# A nanobody against an acyl carrier protein

The starting design is a nanobody that sits against an acyl carrier protein from Xanthocytophaga, touching it with CDR2, CDR3 and part of the framework.

Target sequence: MSQILQQLREILKEHFLIQSSVVQPSKTFESDLGMSSLEFTELVVYLEDTYNIQLSDMDLSRVRNVRDLIWCVEQTVK

Starting nanobody sequence: QVQLQESGGGLVQAGGSLRLSCAKSGRPVSLSAMGWFRQAPGKEREFVAAIRFSRDITNYADSVKGRFTILRDKGMNTAYLQMNSLEPEDTAVYYCAARPPSVKGRPAEVFWGQGTQVTVSS

Residues are numbered sequentially along each chain, not by an antibody scheme. Every structure and binding effect here comes from computation rather than measurement.

The nanobody's F37, A50 and A97 gather around L17, in a loop of the target. On one side of this loop, the nanobody's R45 pairs with target E14, and its N59 meets the backbone of target Q19. Its R52 and R99 hydrogen-bond to the target's backbone and form salt bridges with an acidic helix, R52 to E39 and R99 to E39 and E42.

Every mutation is in the nanobody. Each variant is made from, and compared with, the parent sequence, meaning the best design up to that point.

## CDR3 and the floor beneath L17

Is P101→A predicted to be affinity-enhancing, affinity-reducing or affinity-neutral?

Result: Affinity-enhancing, in the model. Neither proline nor alanine at this CDR3 position keeps a steady contact with the target. Elsewhere, the nanobody's F47 gains packing against target L17, while its S102 stops packing against E39. Removing proline's rigid ring may let the loop settle differently, though the contacts do not establish a cause. This variant becomes the parent sequence.

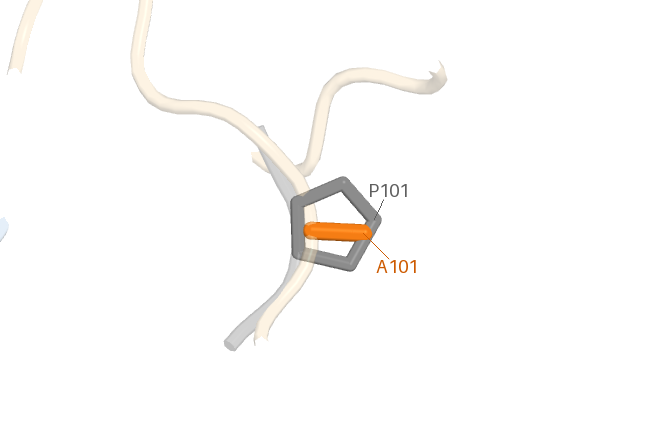
P101→A, with no target residue near enough to draw; close-ups show the old side chain in gray, the new one in orange and target residues in blue. In every panel, a dashed line is a polar contact in that particular model; the text goes by what most predictions agree on, which may be fewer bonds.

Does A50→D reduce the binder's predicted affinity for the target?

Result: Yes, predicted affinity falls sharply. A50 in CDR2 rests against target L17, whereas aspartate only grazes L17 and Q19. The framework's F37 and F47 both lose target K13, and F47 also loses L17. A new hydrogen bond from the nanobody's S32 to target E39 does not compensate. The likely problem is the cost of placing a charge, partly shielded from water, beside a leucine. A50 stays.

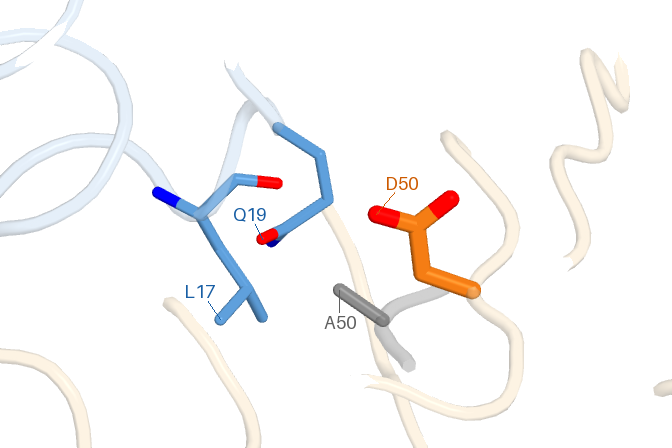
A50→D, shown with target L17 and Q19.

What is the predicted impact of S102→D + A108→I on binding strength?

Result: Computed binding strength decreases. In CDR3, S102 lies against target L38 and hydrogen-bonds to E42, while the backbone of A108 also bonds to E42. D102 merely brushes L38, I108 merely brushes Y46, and both bonds disappear. Aspartate may be repelled by the acidic helix, and isoleucine may be too bulky, but their effects cannot be separated here. Neither is kept.

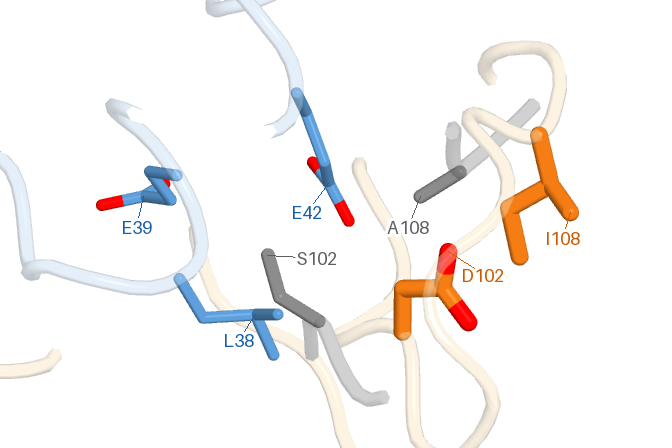
S102→D + A108→I, shown with target L38, E39 and E42.

Does the G105→Y + A108→G variant lose predicted affinity for the target?

Result: No, it is predicted to gain affinity. G105 in CDR3 skims target L38, T41 and E42, and its tyrosine replacement makes no lasting contact. G108 keeps the backbone hydrogen bond to E42 and adds one to target H15. The nanobody's S32 now bonds to E39, and its R52 packs against G34. S102 lets go of L38 and E42, so those contacts appear dispensable.

Glycine plausibly lets the CDR3 backbone approach more closely, although tyrosine could contribute by reshaping the loop. Both mutations enter the parent sequence.

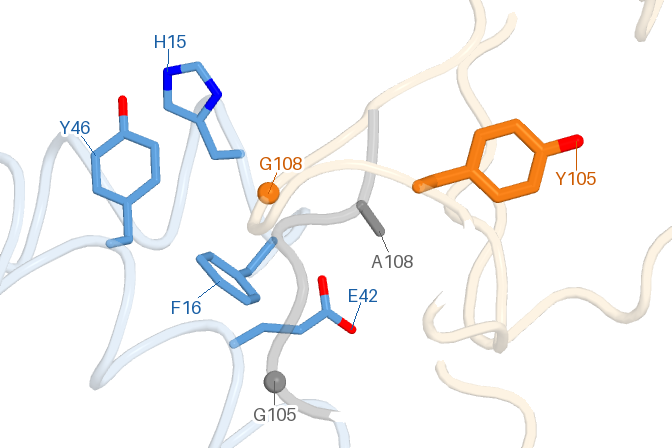
G105→Y + A108→G, with the old binder laid onto the new pose, near target H15, F16, E42 and Y46.

## The CDR contacts around H15, L17 and Q19

Would S32→H + N59→T + G108→V + V110→K be expected to enhance affinity, reduce it or leave it alone?

Result: It is strongly affinity-reducing in the prediction, and no reliable pose emerges. In the parent sequence, S32 in CDR1 bonds to target E39, and N59 in CDR2 bonds to the backbone of Q19. G108 and V110 both meet target H15. Valine may crowd the close approach at 108, and lysine puts a charge in place of a nonpolar contact, but no single mutation can be blamed. All are discarded.

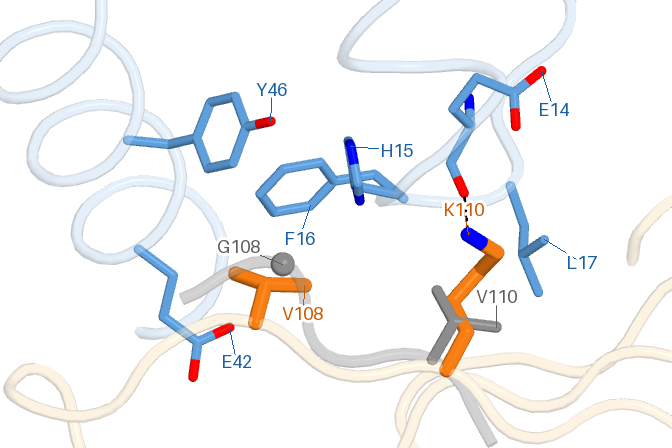
G108→V + V110→K from this variant, shown with target residues including H15, F16, L17 and E42.

Does A98→I lower the binder's modelled affinity?

Result: Yes, modelled affinity decreases. Alanine and isoleucine at this CDR3 position both make only glancing contact with target L17. The differences appear in CDR2, where N59 loses its hydrogen bond and packing with target Q19. R55 gains a salt bridge to target E30 but loses its bond to the backbone of S31. The larger side chain may shift the fit without adding useful contact of its own. A98 stays.

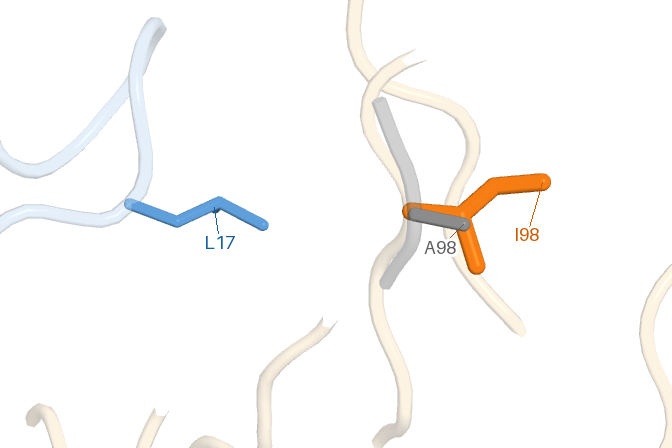
A98→I, shown with target L17.

How is M34→H + N59→V expected to affect binding strength?

Result: Binding is expected to weaken. Position 34 in CDR1 stays at the fringe of target L17 with either residue. V59 still leans on target Q19 but, lacking a polar side chain, loses asparagine's hydrogen bond. Also lost are the nanobody's S32 bond to E39, F47 packing on L17 and R52 bond to the backbone of L33. The missing Q19 bond is one plausible cause, and histidine disturbing the nanobody's interior is another. The parent sequence is unchanged.

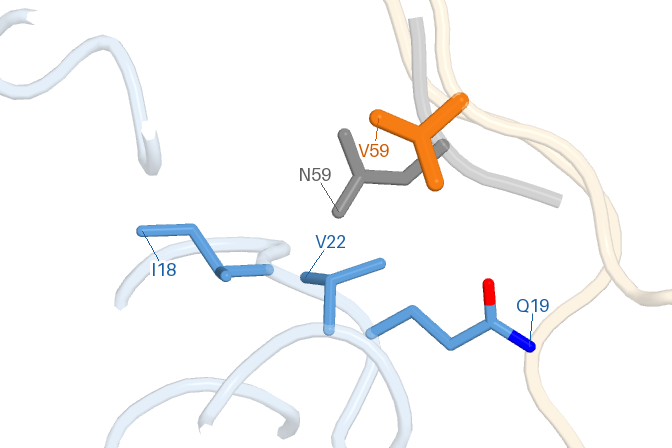
N59→V from this variant, shown with target I18, Q19 and V22.

## The interface from F16 to the acidic helix

Is the S32→R + I57→K + N59→Y + R99→Y variant predicted to lose affinity?

Result: Yes, the predicted loss is large, and the complex cannot be placed with confidence. R99 in the parent's CDR3 bonds to the backbone of target H15, lies against F16 and L17, and pairs with E39 and E42. Tyrosine cannot supply those salt bridges. The variant also replaces the residues bonding to target E39 and Q19, along with the lightly engaged I57, so the cause is uncertain. Adding positive charge at 32 and 57 does not rescue it, and nothing is carried forward.

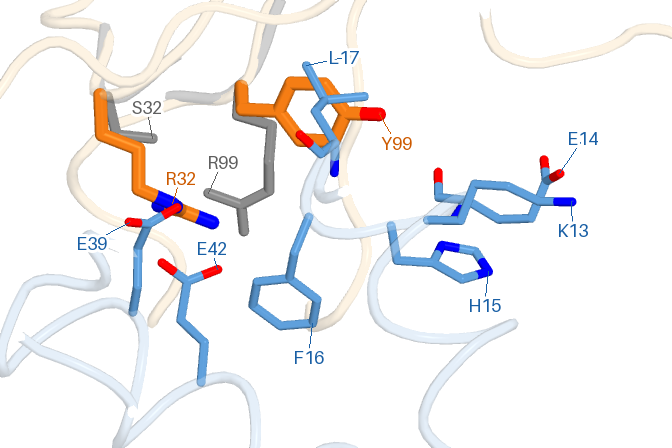
S32→R + R99→Y from this variant, laid onto the parent's pose, near target H15, F16, L17, E39 and E42.

Does the model class I57→M as affinity-enhancing, affinity-reducing or affinity-neutral?

Result: Roughly affinity-neutral, as modelled. I57 in CDR2 only brushes target S31, D32 and G34. The longer, more flexible methionine settles against G34, but the nanobody's R55 stops packing against S31. The gain and loss may offset each other. The parent sequence keeps I57.

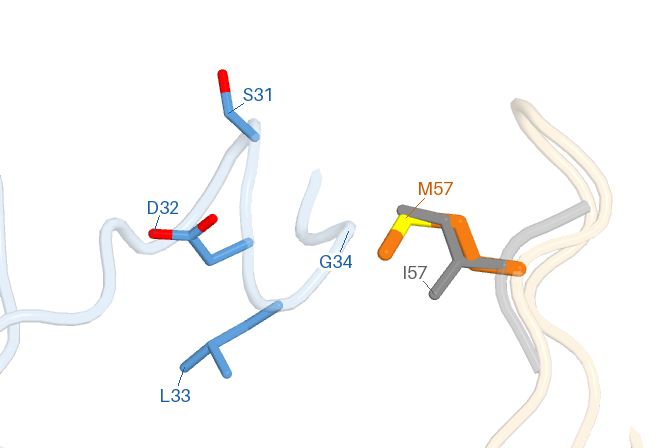
I57→M, shown with target S31, D32, L33 and G34.

Does R52→K + R55→K + R99→E + P100→I reduce predicted affinity?

Result: Yes, predicted affinity drops steeply, with no dependable pose. In the parent's CDR2, R52 bonds to the backbone of target F16, L33 and G34 and pairs with E39, while R55 bonds to the backbone of E30 and S31. Lysine keeps the charge but lacks arginine's broad, flat array of hydrogen-bond donors. E99 would bring negative charge toward target E39 and E42, and P100 has no steady contact to lose. Several of these changes could be harmful, and none is kept.

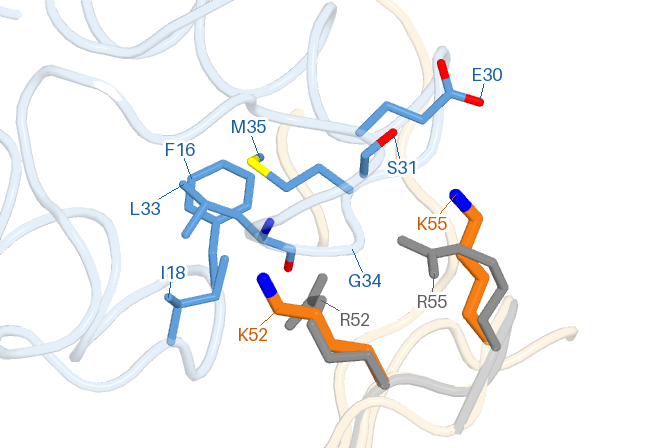
R52→K + R55→K from this variant, laid onto the parent's pose, near target F16, E30, S31, L33 and G34.

What does R55→Q + N59→P + E109→Y + V110→A do to computed binding strength?

Result: Computed binding strength decreases greatly, and the pose becomes uncertain. Glutamine is shorter than R55 and uncharged, so it may not hold the backbone of target E30 and S31. Proline cannot reproduce N59's bond to Q19, and alanine offers H15 less surface than V110 does. E109 in CDR3 is only marginally in touch with target H15 and E42. With separate parts of the interface altered together, the loss has no single identifiable source. The variant is dropped.

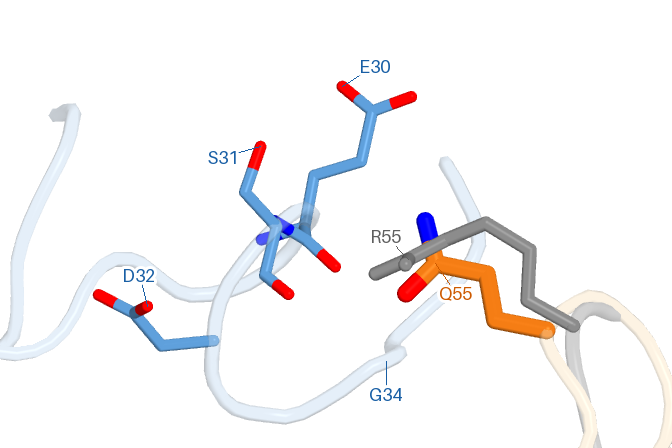
R55→Q from this variant, laid onto the parent's pose, near target E30, S31, D32 and G34.

Does the G35→Y + I57→Y + R99→L + R106→N variant lose affinity in the model?

Result: Yes, much modelled affinity is lost, and no convincing pose is found. G35 in CDR1 borders target L17, where a tyrosine may not fit. I57 and R106 touch the target only lightly, near G34 and E42 respectively. Leucine could mimic the nonpolar stem of R99, but not its hydrogen bond or salt bridges. This fits the other R99 replacements, although each comes with additional mutations. The parent sequence stands.

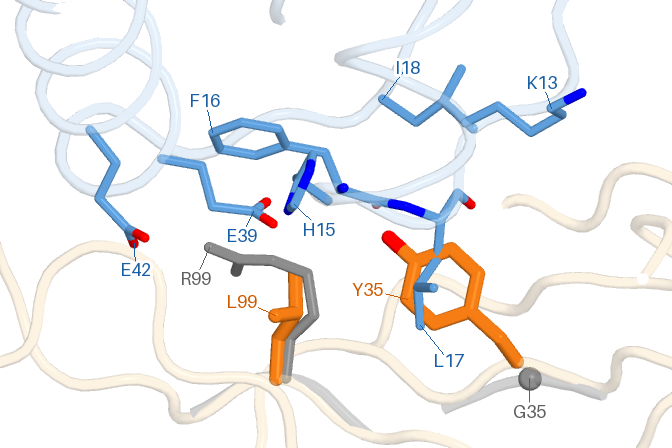
G35→Y + R99→L from this variant, laid onto the parent's pose, near target H15, F16, L17, E39 and E42.

## The rim of the interface

Which prediction fits R55→F + V110→T: affinity-enhancing, affinity-reducing or affinity-neutral?

Result: The prediction is strongly affinity-reducing, without a trustworthy pose. Phenylalanine's side chain cannot donate R55's hydrogen bonds to the backbone of target E30 and S31. Threonine resembles V110 in shape but brings a hydroxyl to its packing contact with target H15. Losing the arginine seems the more drastic change, but the pair does not isolate it. Both are left out.

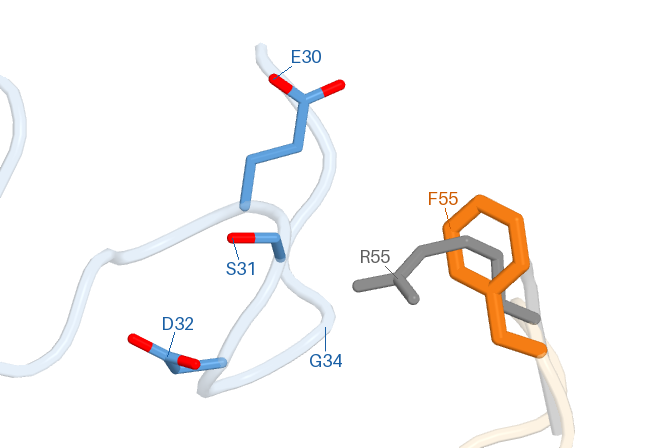
R55→F from this variant, shown with target E30, S31, D32 and G34.

Is S32→N expected to reduce the binder's affinity?

Result: No, expected affinity holds about steady. S32 in CDR1 hydrogen-bonds to target E39, whereas asparagine simply rests against it. That bond seems to matter little, perhaps because the nanobody's R52 and R99 already engage E39. The parent sequence keeps S32.

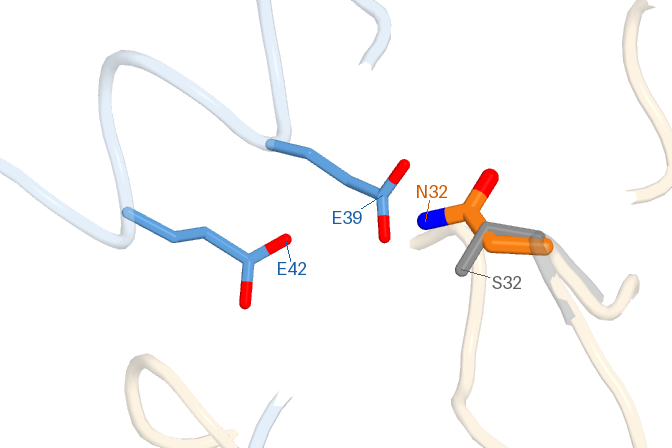
S32→N, shown with target E39 and E42.

What effect on binding strength is predicted for S32→N + I57→M + N59→D + V103→G?

Result: Predicted binding strength increases. N32 gives up serine's bond and only grazes target E39, while M57 now packs against L33 and G34. D59 keeps the packing on target Q19 and hydrogen-bonds to that residue, replacing asparagine's bond to its backbone. The backbone of the nanobody's Y60 also gains a bond to Q19. In CDR3, G103 gives up most of valine's contact with L38. The nanobody's F47 and A50 stop packing against L17, and R52 loses its bond to L33.

S32→N and I57→M are each about neutral alone, which points to N59→D, V103→G or a combined effect. Better bonding to Q19 is an appealing but unproven explanation. All four mutations join the parent sequence.

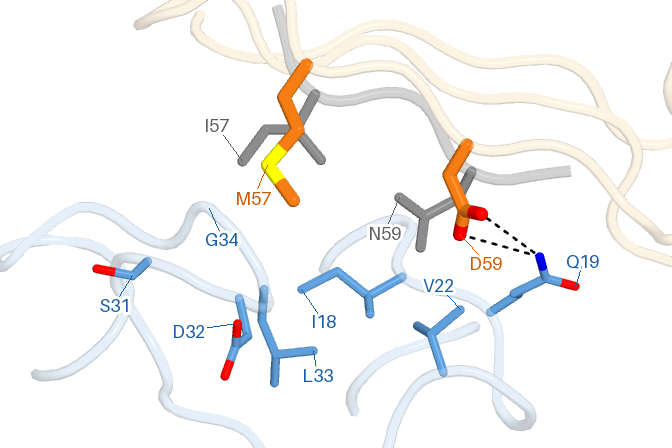
I57→M + N59→D from this variant, shown with target residues including Q19, L33 and G34.

Does the G108→F variant lose computed affinity for the target?

Result: Yes, computed affinity falls a long way. The backbone of G108 bonds to target H15 and E42. Phenylalanine keeps the H15 bond and packs against H15, F16, E42 and Y46, but loses the E42 bond. The nanobody's R99 also stops packing against L17, and its P107 against V45. The ring probably props CDR3 away from its preferred position, in keeping with the poorer variants carrying isoleucine or valine here. G108 stays.

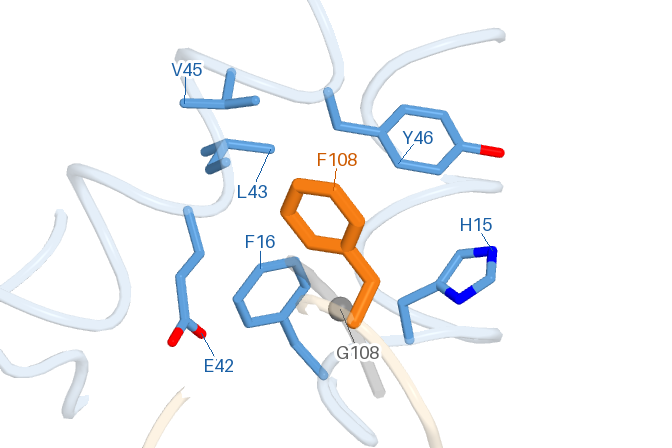
G108→F, shown with target residues including H15, F16, E42, V45 and Y46.

## What this target wants from a binder

The best design carries S32→N + I57→M + N59→D + P101→A + V103→G + G105→Y + A108→G. It is predicted to bind far better than the starting design, with a confidently modelled interface.

Final nanobody sequence: QVQLQESGGGLVQAGGSLRLSCAKSGRPVSLNAMGWFRQAPGKEREFVAAIRFSRDMTDYADSVKGRFTILRDKGMNTAYLQMNSLEPEDTAVYYCAARPASGKYRPGEVFWGQGTQVTVSS

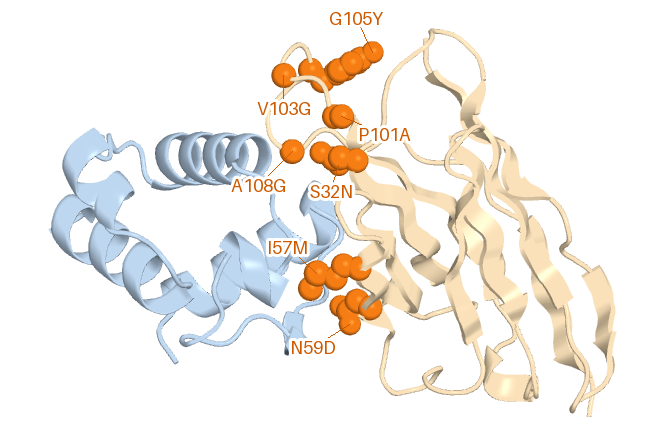
The whole final complex, with the target in pale blue, the nanobody in pale orange and side chains that differ from the start as orange spheres.

The predictions favor keeping the nanobody's arginines at 52, 55 and 99. All three hydrogen-bond to the target's backbone, and R52 and R99 also meet the acidic helix bearing E39 and E42. Every variant replacing any of them fares far worse, though none is replaced alone. R45 supplies a further salt bridge, to target E14.

Around target H15 and L17, the models favor nonpolar surfaces, provided by the nanobody's F37, A97 and V110, with small alanines nearby at 50 and 98. Glycine is favored at 108, where the backbone bonds to target H15 and E42 and neighboring P107 lies against the helix. Target Q19 appears to suit a compact hydrogen-bonding residue at 59, aspartate in the best design. There is some latitude elsewhere: serine or asparagine at 32, isoleucine or methionine at 57, and a preference for alanine over proline at 101.

The predictions argue against aspartate at 50 beside target L17, against extra bulk at 98 or 108, and, less conclusively, against negative charge facing E39 and E42. Added packing is not favored when it costs the close backbone fit of CDR3.